Designing a minibinder against a flavin reductase like protein

The target is a flavin reductase like domain-containing protein from Chloroflexota.

Target sequence: MPRMTASSDLVRAGLRHWPSGVTVVTTQLPAQPPIGLTVSSFNSVSLEPPLLLICVYKEAELAKAILESQVFGISILSHQQAHLSVRFAGFDPKYPKGSDRFDDLSLRQLTSGVPLLADALAAFDCRLWAQHDGSTHYIFVGEVLDVFSTPDDGSTPPLVYYNRGYHDLVSQS

Starting binder: GPNERGTPEFKALYAEVESMLLDLVHPAQIMSDKDRDYVRSLFGRFIDATTVAQLRATKADVEAISAKY

Modelled complex:
Amino acid sequence: MPRMTASSDLVRAGLRHWPSGVTVVTTQLPAQPPIGLTVSSFNSVSLEPPLLLICVYKEAELAKAILESQVFGISILSHQQAHLSVRFAGFDPKYPKGSDRFDDLSLRQLTSGVPLLADALAAFDCRLWAQHDGSTHYIFVGEVLDVFSTPDDGSTPPLVYYNRGYHDLVSQS
Amino acid sequence: GPNERGTPEFKALYAEVESMLLDLVHPAQIMSDKDRDYVRSLFGRFIDATTVAQLRATKADVEAISAKY
């Protein structure tokens, strides 16, 4: 018999204790402008083969575009890029649906030609490896074709979302 | 009314409303197109606010839509 499950409110309250990075996931269909969406459900899957995953709302324009293009980019936002998180989530009043959300951004392309945010902390060029049903979302597994990243010296910290806000990272020592 | 952006009361309320908006618009939040457009308008009001009264009005509307989610 089915078990009772936790309410959405309880699950959300629990999730407030889990810090996450923030990404902008991108793709581009031939002869069309690039498409991007803020995604926090990002994780590694394996290093050999090099697989990552993202969870994307099924009704989002991005999800439909990835299913057609079979490629996507993942750009990890730095602490200075919170405004891009709001923009690509669709909540920046300067960038409503249908506007050019990339108009002031430098873009970079690697192997597949998907647009990556050139000023990101790091970015992954992926081909679609698998898709799985996550109810309201697809779970897209991407095989990493190429990657760029900033130096590993901590000079540019990541954007971190935690407990309803953005936070600076503080060393424990 | 005069521009209050530099005052401690404005700054404190601004931080509070900002936190409420960030929680409401978390990337995992699923929101109808109509509600998304409305919340975008609330962001506009928040960014443009220059008085405590304007922030209080915005806060009340953010609270109302947040109760739905």

All structures here are computed, and the effects on binding are estimates that no experiment has tested.

Problem. The starting binder is our first template, the best design so far. It cannot be placed reliably on the target, so its residues have no known partners. What happens with L22Q and Q29W in its first helix, plus R36Y and R40M in its second?

Solution. The mutant is predicted to bind more weakly. Its placement is also uncertain, so contacts offer no explanation.

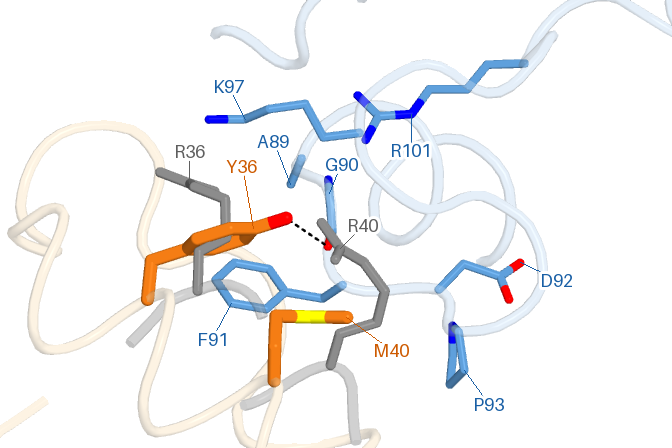
Binder swaps R40M and R36Y near target G90, F91 and P93, with old side chains gray, new ones orange and target residues blue. In every panel, a dashed line is a polar contact in that particular model; the text counts only contacts that most of the models share.

Problem. Binder H26, in the first helix, likewise has no known partner. What does H26P do?

Solution. Predicted affinity rises sharply, and this mutant becomes the template. The binder now has a defined position, with P26 against target Y161. Proline's nonpolar ring suits an aromatic face, and its rigidity may also shape the end of the helix.

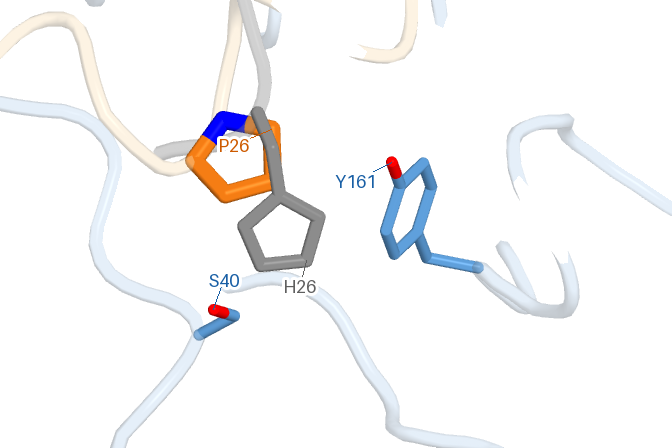
H26P with target S40 and Y161.

Problem. Binder L22 rests on target Y166, and V25 on target A89 and F91. Binder D23 forms salt bridges with target R16 and R164 and a hydrogen bond with Y161, while the backbone of binder Y69 bonds to target R12. How do L22F, D23E, V25I and Y69Q fare together?

Solution. They are expected to reduce affinity greatly. F22 and I25 both reach target V86, but E23 keeps only R164, Q69 merely grazes R12, and binder Q29 loses a hydrogen bond to the backbone of target Y57. The lost polar contacts may outweigh the added packing.

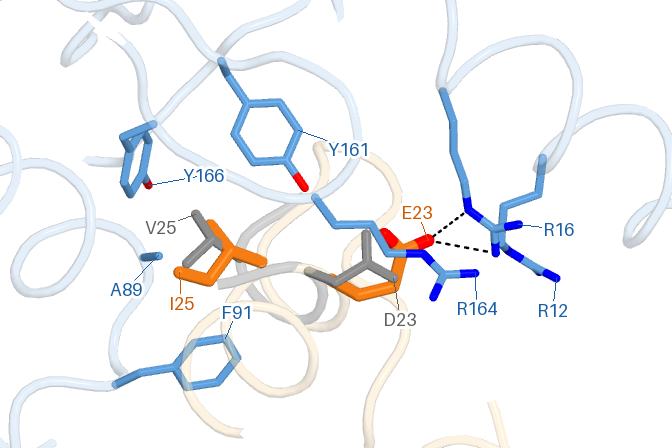
V25I and D23E with target R16, A89, F91 and R164.

Problem. Binder S19 hydrogen-bonds to the backbone of target R164, and binder I30 and V39 touch target Y57 and F91, respectively. Binder R40 bonds to the backbone of target G90 and lies along F91, D92, P93 and P96. What follows from S19P, I30F, V39L and R40Q?

Solution. This mutant is expected to be a much weaker binder, and it has no dependable position. Proline within a helix tends to disrupt it, and glutamine lacks arginine's reach, but either explanation is a guess among four swaps.

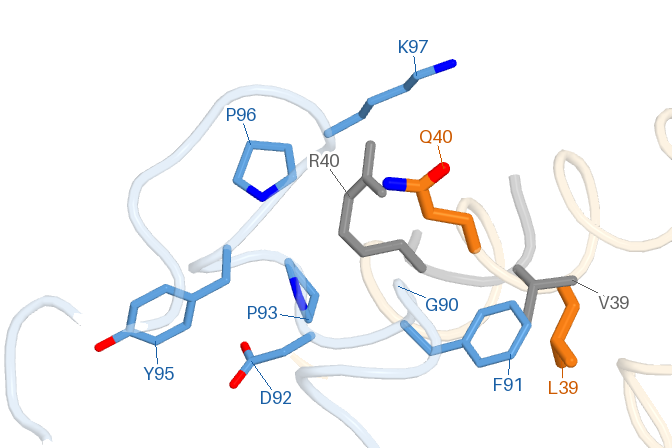
R40Q and V39L with target G90, F91, D92 and P93.

Problem. Binder E18 has no steady partner. Binder D23 still pairs with target R16 and R164, V25 touches A89 and F91, and I30 touches Y57. What about E18Q, D23E, V25I and I30A?

Solution. The combination is predicted to improve binding, and all four swaps enter the template. E23 forms a salt bridge with target R16 and leans on R164, I25 adds V86, A30 retains Y57, and Q18 remains without a partner. Binder Q29 also gains target V56. Fuller nonpolar packing may help, though no single swap can take the credit. Since D23E and V25I also appeared with L22F and Y69Q, suspicion for that earlier loss shifts to the latter pair.

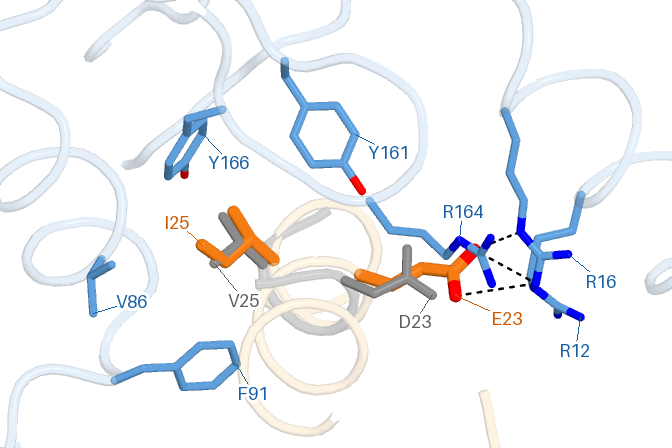
V25I and D23E with target R16, V86, F91 and R164.

Problem. Binder Q29 nestles against target L37, V56 and Y57, bonding to the Y57 backbone, and binder F43 covers target V86, F91 and P93. Binder S19 bonds to target R164, while L24 just brushes F91. Where do S19N, L24M, Q29D and F43I lead?

Solution. Predicted affinity falls steeply, and the binder can no longer be located with confidence. Aspartate is shorter than glutamine and isoleucine lacks a broad ring, so two contact patches may suffer at once.

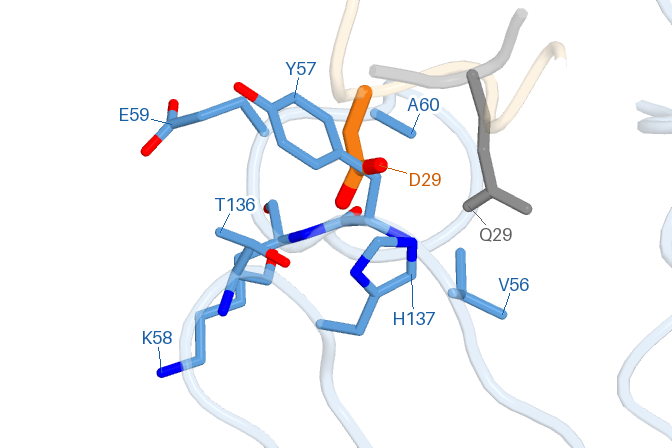
Q29D, overlaid on the template's pose, with target V56, Y57 and H137.

Problem. Binder L22 touches target Y166, Q29 sits by L37, V56 and Y57, F43 covers V86, F91 and P93, and G44 skims P93. What is the effect of L22F, Q29K, F43Y and G44K?

Solution. The mutant is predicted to bind far more weakly. F22 adds target G165 and Y161, Y43 keeps the same partners, and K44 meets P93. K29 hydrogen-bonds to target S41 and the C55 backbone and touches H137, but leaves V56 and Y57. That departure may matter, although the swaps cannot be separated.

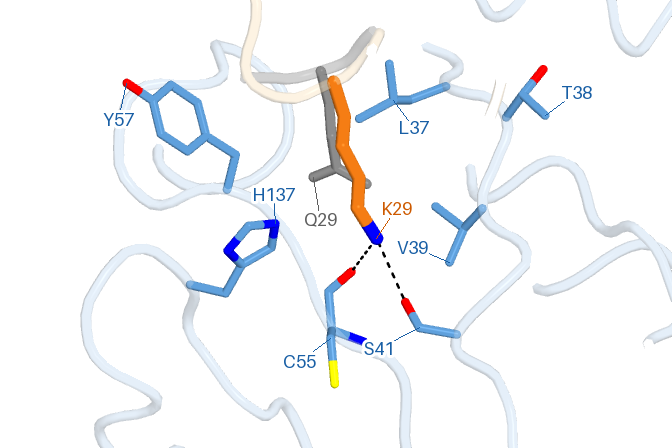
Q29K with target L37, S41, C55 and H137.

Problem. Binder Q29 contacts target L37, V56 and Y57, including the Y57 backbone. Glutamate has almost the same shape, so what does Q29E do alone?

Solution. It is expected to reduce affinity. E29 keeps those contacts and adds a hydrogen bond to target H137, so the contacts alone do not explain the loss. Drawing a charge out of water into partly nonpolar surroundings may cost more than the new bond returns.

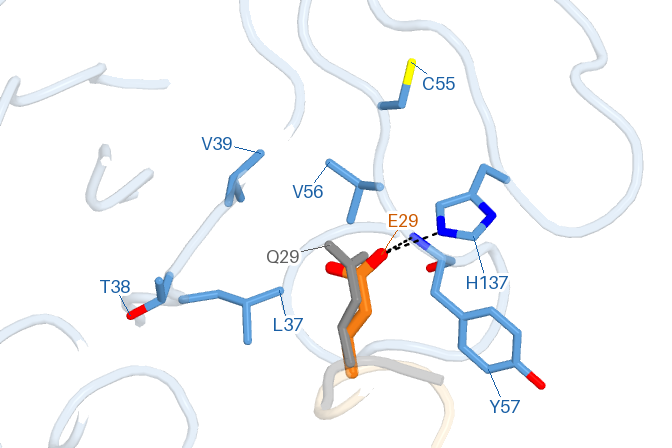
Q29E with target L37, V56, Y57 and H137.

Problem. Binder I25 lies against target V86, A89 and F91, and binder D33 forms a salt bridge with target K97. Binder S19 and R40 bond to the backbones of target R164 and G90, respectively. How does a mutant with S19A, I25E, D33N and R40K behave?

Solution. These swaps are predicted to impair binding severely, leaving no trustworthy pose. A charge at binder position 25 would face a greasy patch, and the serine hydroxyl and aspartate charge are gone too. Any of these could contribute.

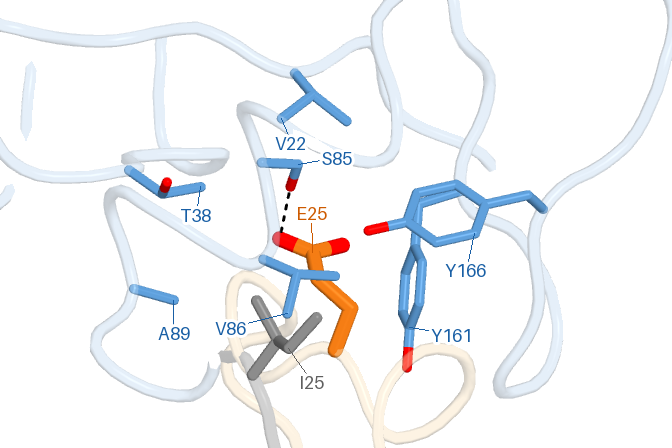
I25E with target V86, A89 and Y161.

Problem. Binder Q29 has hydrophobic neighbors in target L37, V56 and Y57, along with its hydrogen bond. What happens with Q29F?

Solution. A much weaker binder is expected, and its position becomes uncertain. The ring may be too bulky for this site, and it cannot make an amide's hydrogen bonds.

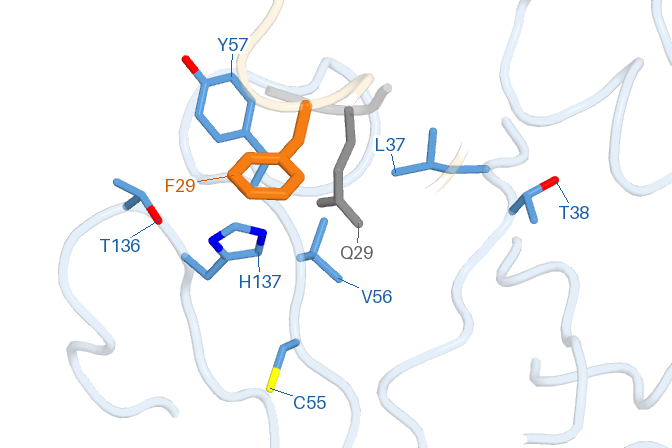
Q29F with target L37, V56 and Y57.

Problem. Binder R36, in the second helix, lies over target G90 and F91 without a salt bridge. How does R36Q compare?

Solution. Predicted affinity falls a long way. Q36 retains target F91 but loses G90. Arginine's length and flat, charged tip probably cover this loop better.

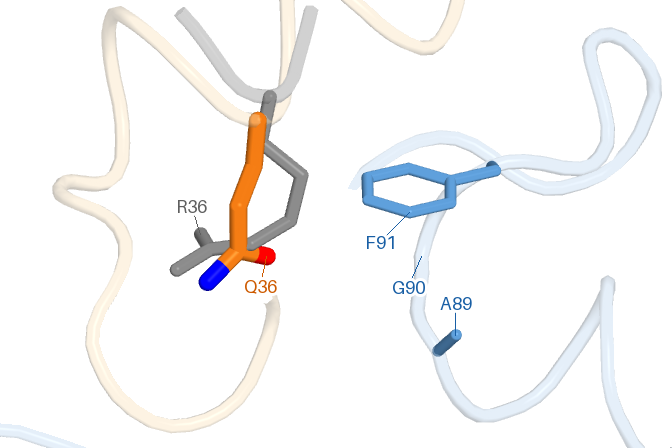
R36Q with target A89, G90 and F91.

Problem. Binder E23 pairs with target R16 and rests against R164. What does E23K bring?

Solution. The swap is predicted to impair binding greatly. The salt bridge disappears, K23 puts a positive charge beside target R164, and binder Q29 loses target V56. Repulsion in this arginine-rich region is the likely cause.

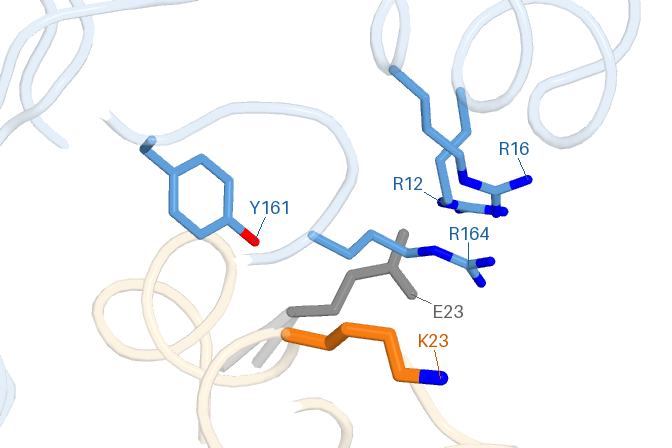
E23K with target R12, R16 and R164.

Problem. Consider binder R36 again, against target G90 and F91. What would R36N do?

Solution. This mutant is predicted to bind more weakly, though the drop is milder than with glutamine. N36 keeps both partners and hydrogen-bonds to the backbone of target A89, while binder L22 and Q29 gain bonds to target Y161 and C55. Those gains leave the decline unexplained, but both amides lack arginine's charge and reach.

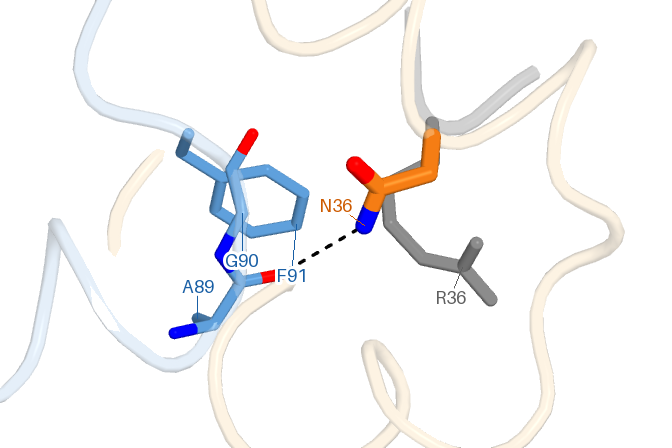
R36N with target A89, G90 and F91.

Problem. Binder A28, in the first helix, sits against target A89 and F91. What is the result of A28D?

Solution. It is expected to reduce affinity drastically. D28 leaves both partners and only brushes target L15 and H137. Binder Q29 loses its hold on target L37, V56 and Y57, despite new contacts from binder L22, A30 and R36. The binder seems to shift because a larger, charged group cannot occupy the methyl's nonpolar niche.

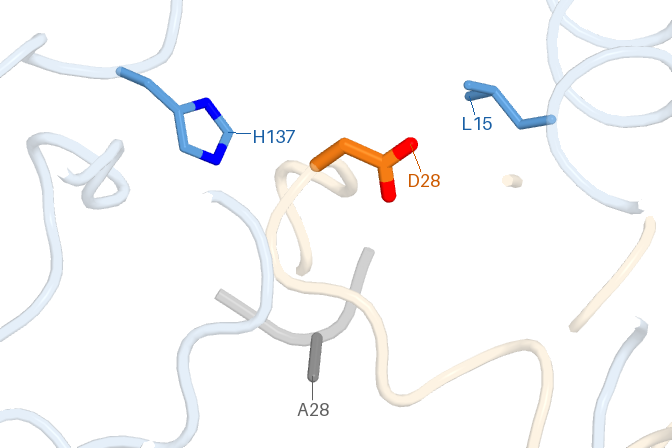
A28D with target L15 and H137, the template overlaid on the mutant's pose.

Problem. Binder F43, in the second helix, covers target V86, F91 and P93. What does one added hydroxyl, F43Y, change?

Solution. Predicted affinity falls. Y43 touches the same residues, so the contacts give no clear reason. The hydroxyl may be partly shielded from water without finding a bonding partner.

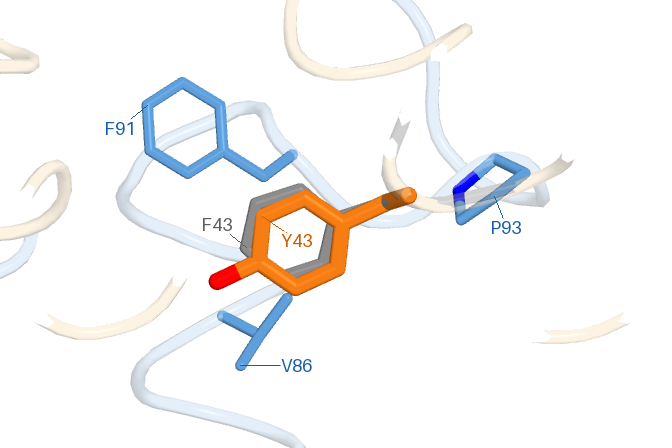
F43Y with target V86, F91 and P93.

Problem. Binder S19 bonds to target R164, L22 rests on Y166, D33 pairs with K97, and I47 touches P93. What comes of S19D, L22Y, D33S and I47N?

Solution. The mutant is expected to be a far weaker binder. Y22 adds target V86, and binder E23 gains a salt bridge with target R164. However, D19 and N47 scarcely reach their partners, and S33 has none. Weakening three contacts plausibly outweighs the gains.

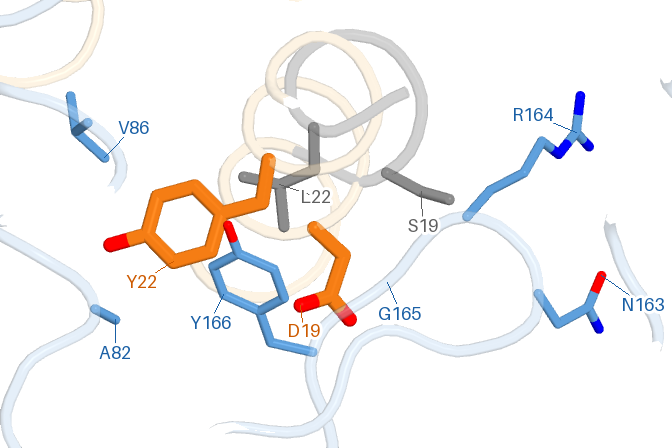
L22Y and S19D with target V86, R164 and Y166.

Problem. Binder Q29 both fits against target L37, V56 and Y57 and bonds to the Y57 backbone. How does another polar side chain fare in Q29H?

Solution. Much weaker binding is predicted. H29 preserves those contacts and the backbone of binder L22 gains a bond to target Y161, but binder F43 loses target P93. The rigid ring may tilt the binder, though these small changes hardly account for so large a drop.

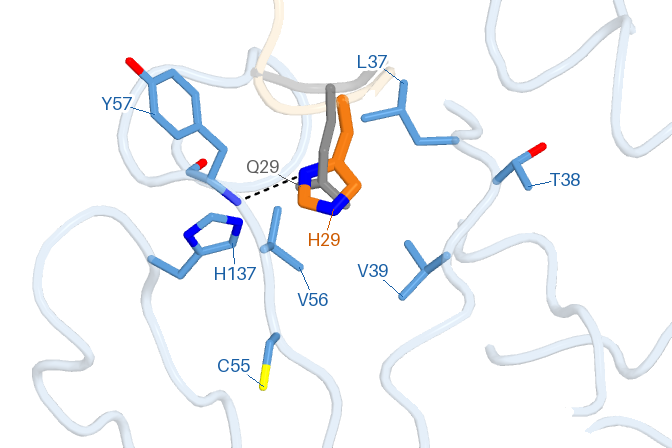
Q29H with target L37, V56 and Y57.

Problem. Binder E23 has a salt bridge with target R16 and also lies against R164. What happens with an uncharged side chain, E23I?

Solution. Predicted affinity drops sharply. I23 still touches target R164 but cannot pair with R16. Together with the lysine result, this suggests that the negative charge itself matters here.

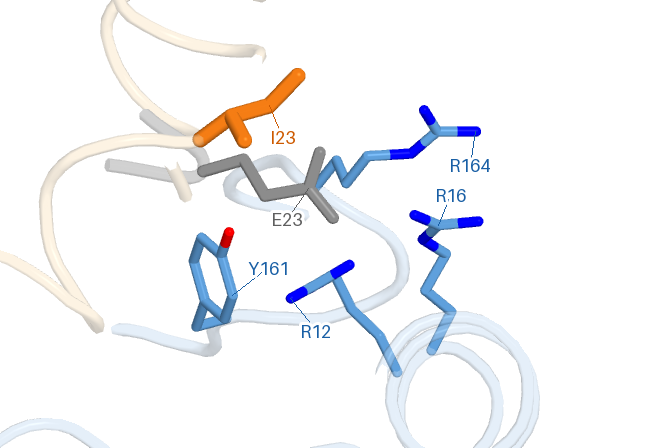
E23I with target R12, R16 and R164.

The best design overall carries H26P together with E18Q, D23E, V25I and I30A. It has a confidently modelled interface and is predicted to bind far more tightly than the starting binder.

Final binder: GPNERGTPEFKALYAEVQSMLLELIPPAQAMSDKDRDYVRSLFGRFIDATTVAQLRATKADVEAISAKY

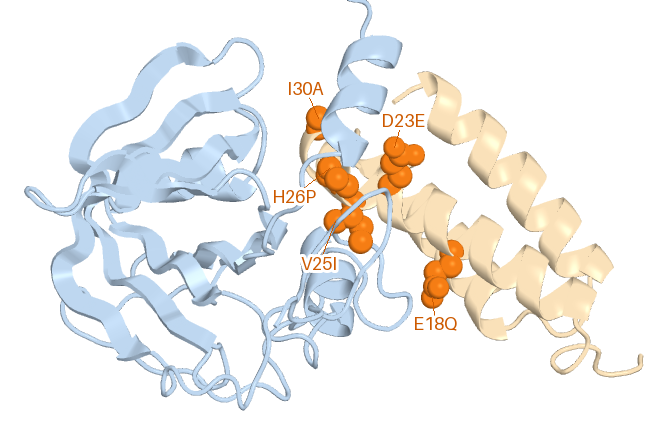
The final complex, with the target pale blue, the binder pale orange and side chains that differ from the start as orange spheres.

What does this target want from a binder? In the first helix, the predictions favor proline at 26 against target Y161, an acidic residue at 23 near target R16 and R164, and a small nonpolar residue at 28 against target A89 and F91. At binder position 29 they favor glutamine, whose neutral, flexible amide fits by target L37, V56 and Y57. In the second helix, they favor arginine at 36 over target G90 and F91, and phenylalanine at 43 on target V86, F91 and P93.

Binder S19, L22, I25, A30, D33, V39, R40, I47 and Y69 also contribute to the modelled interface, but they were changed only in groups, so their individual value is less certain. Their contacts suggest nonpolar side chains around target F91, P93 and Y166, an acid beside target K97, and hydrogen-bond donors for the backbones of target R164 and G90.

The predictions argue against removing or reversing the charge at binder position 23, placing an acid at 28, putting an acid or a ring at 29, shortening 36 to an amide, or adding a hydroxyl at 43. They favor a close match of shape and charge at these sites over extra hydrogen bonds.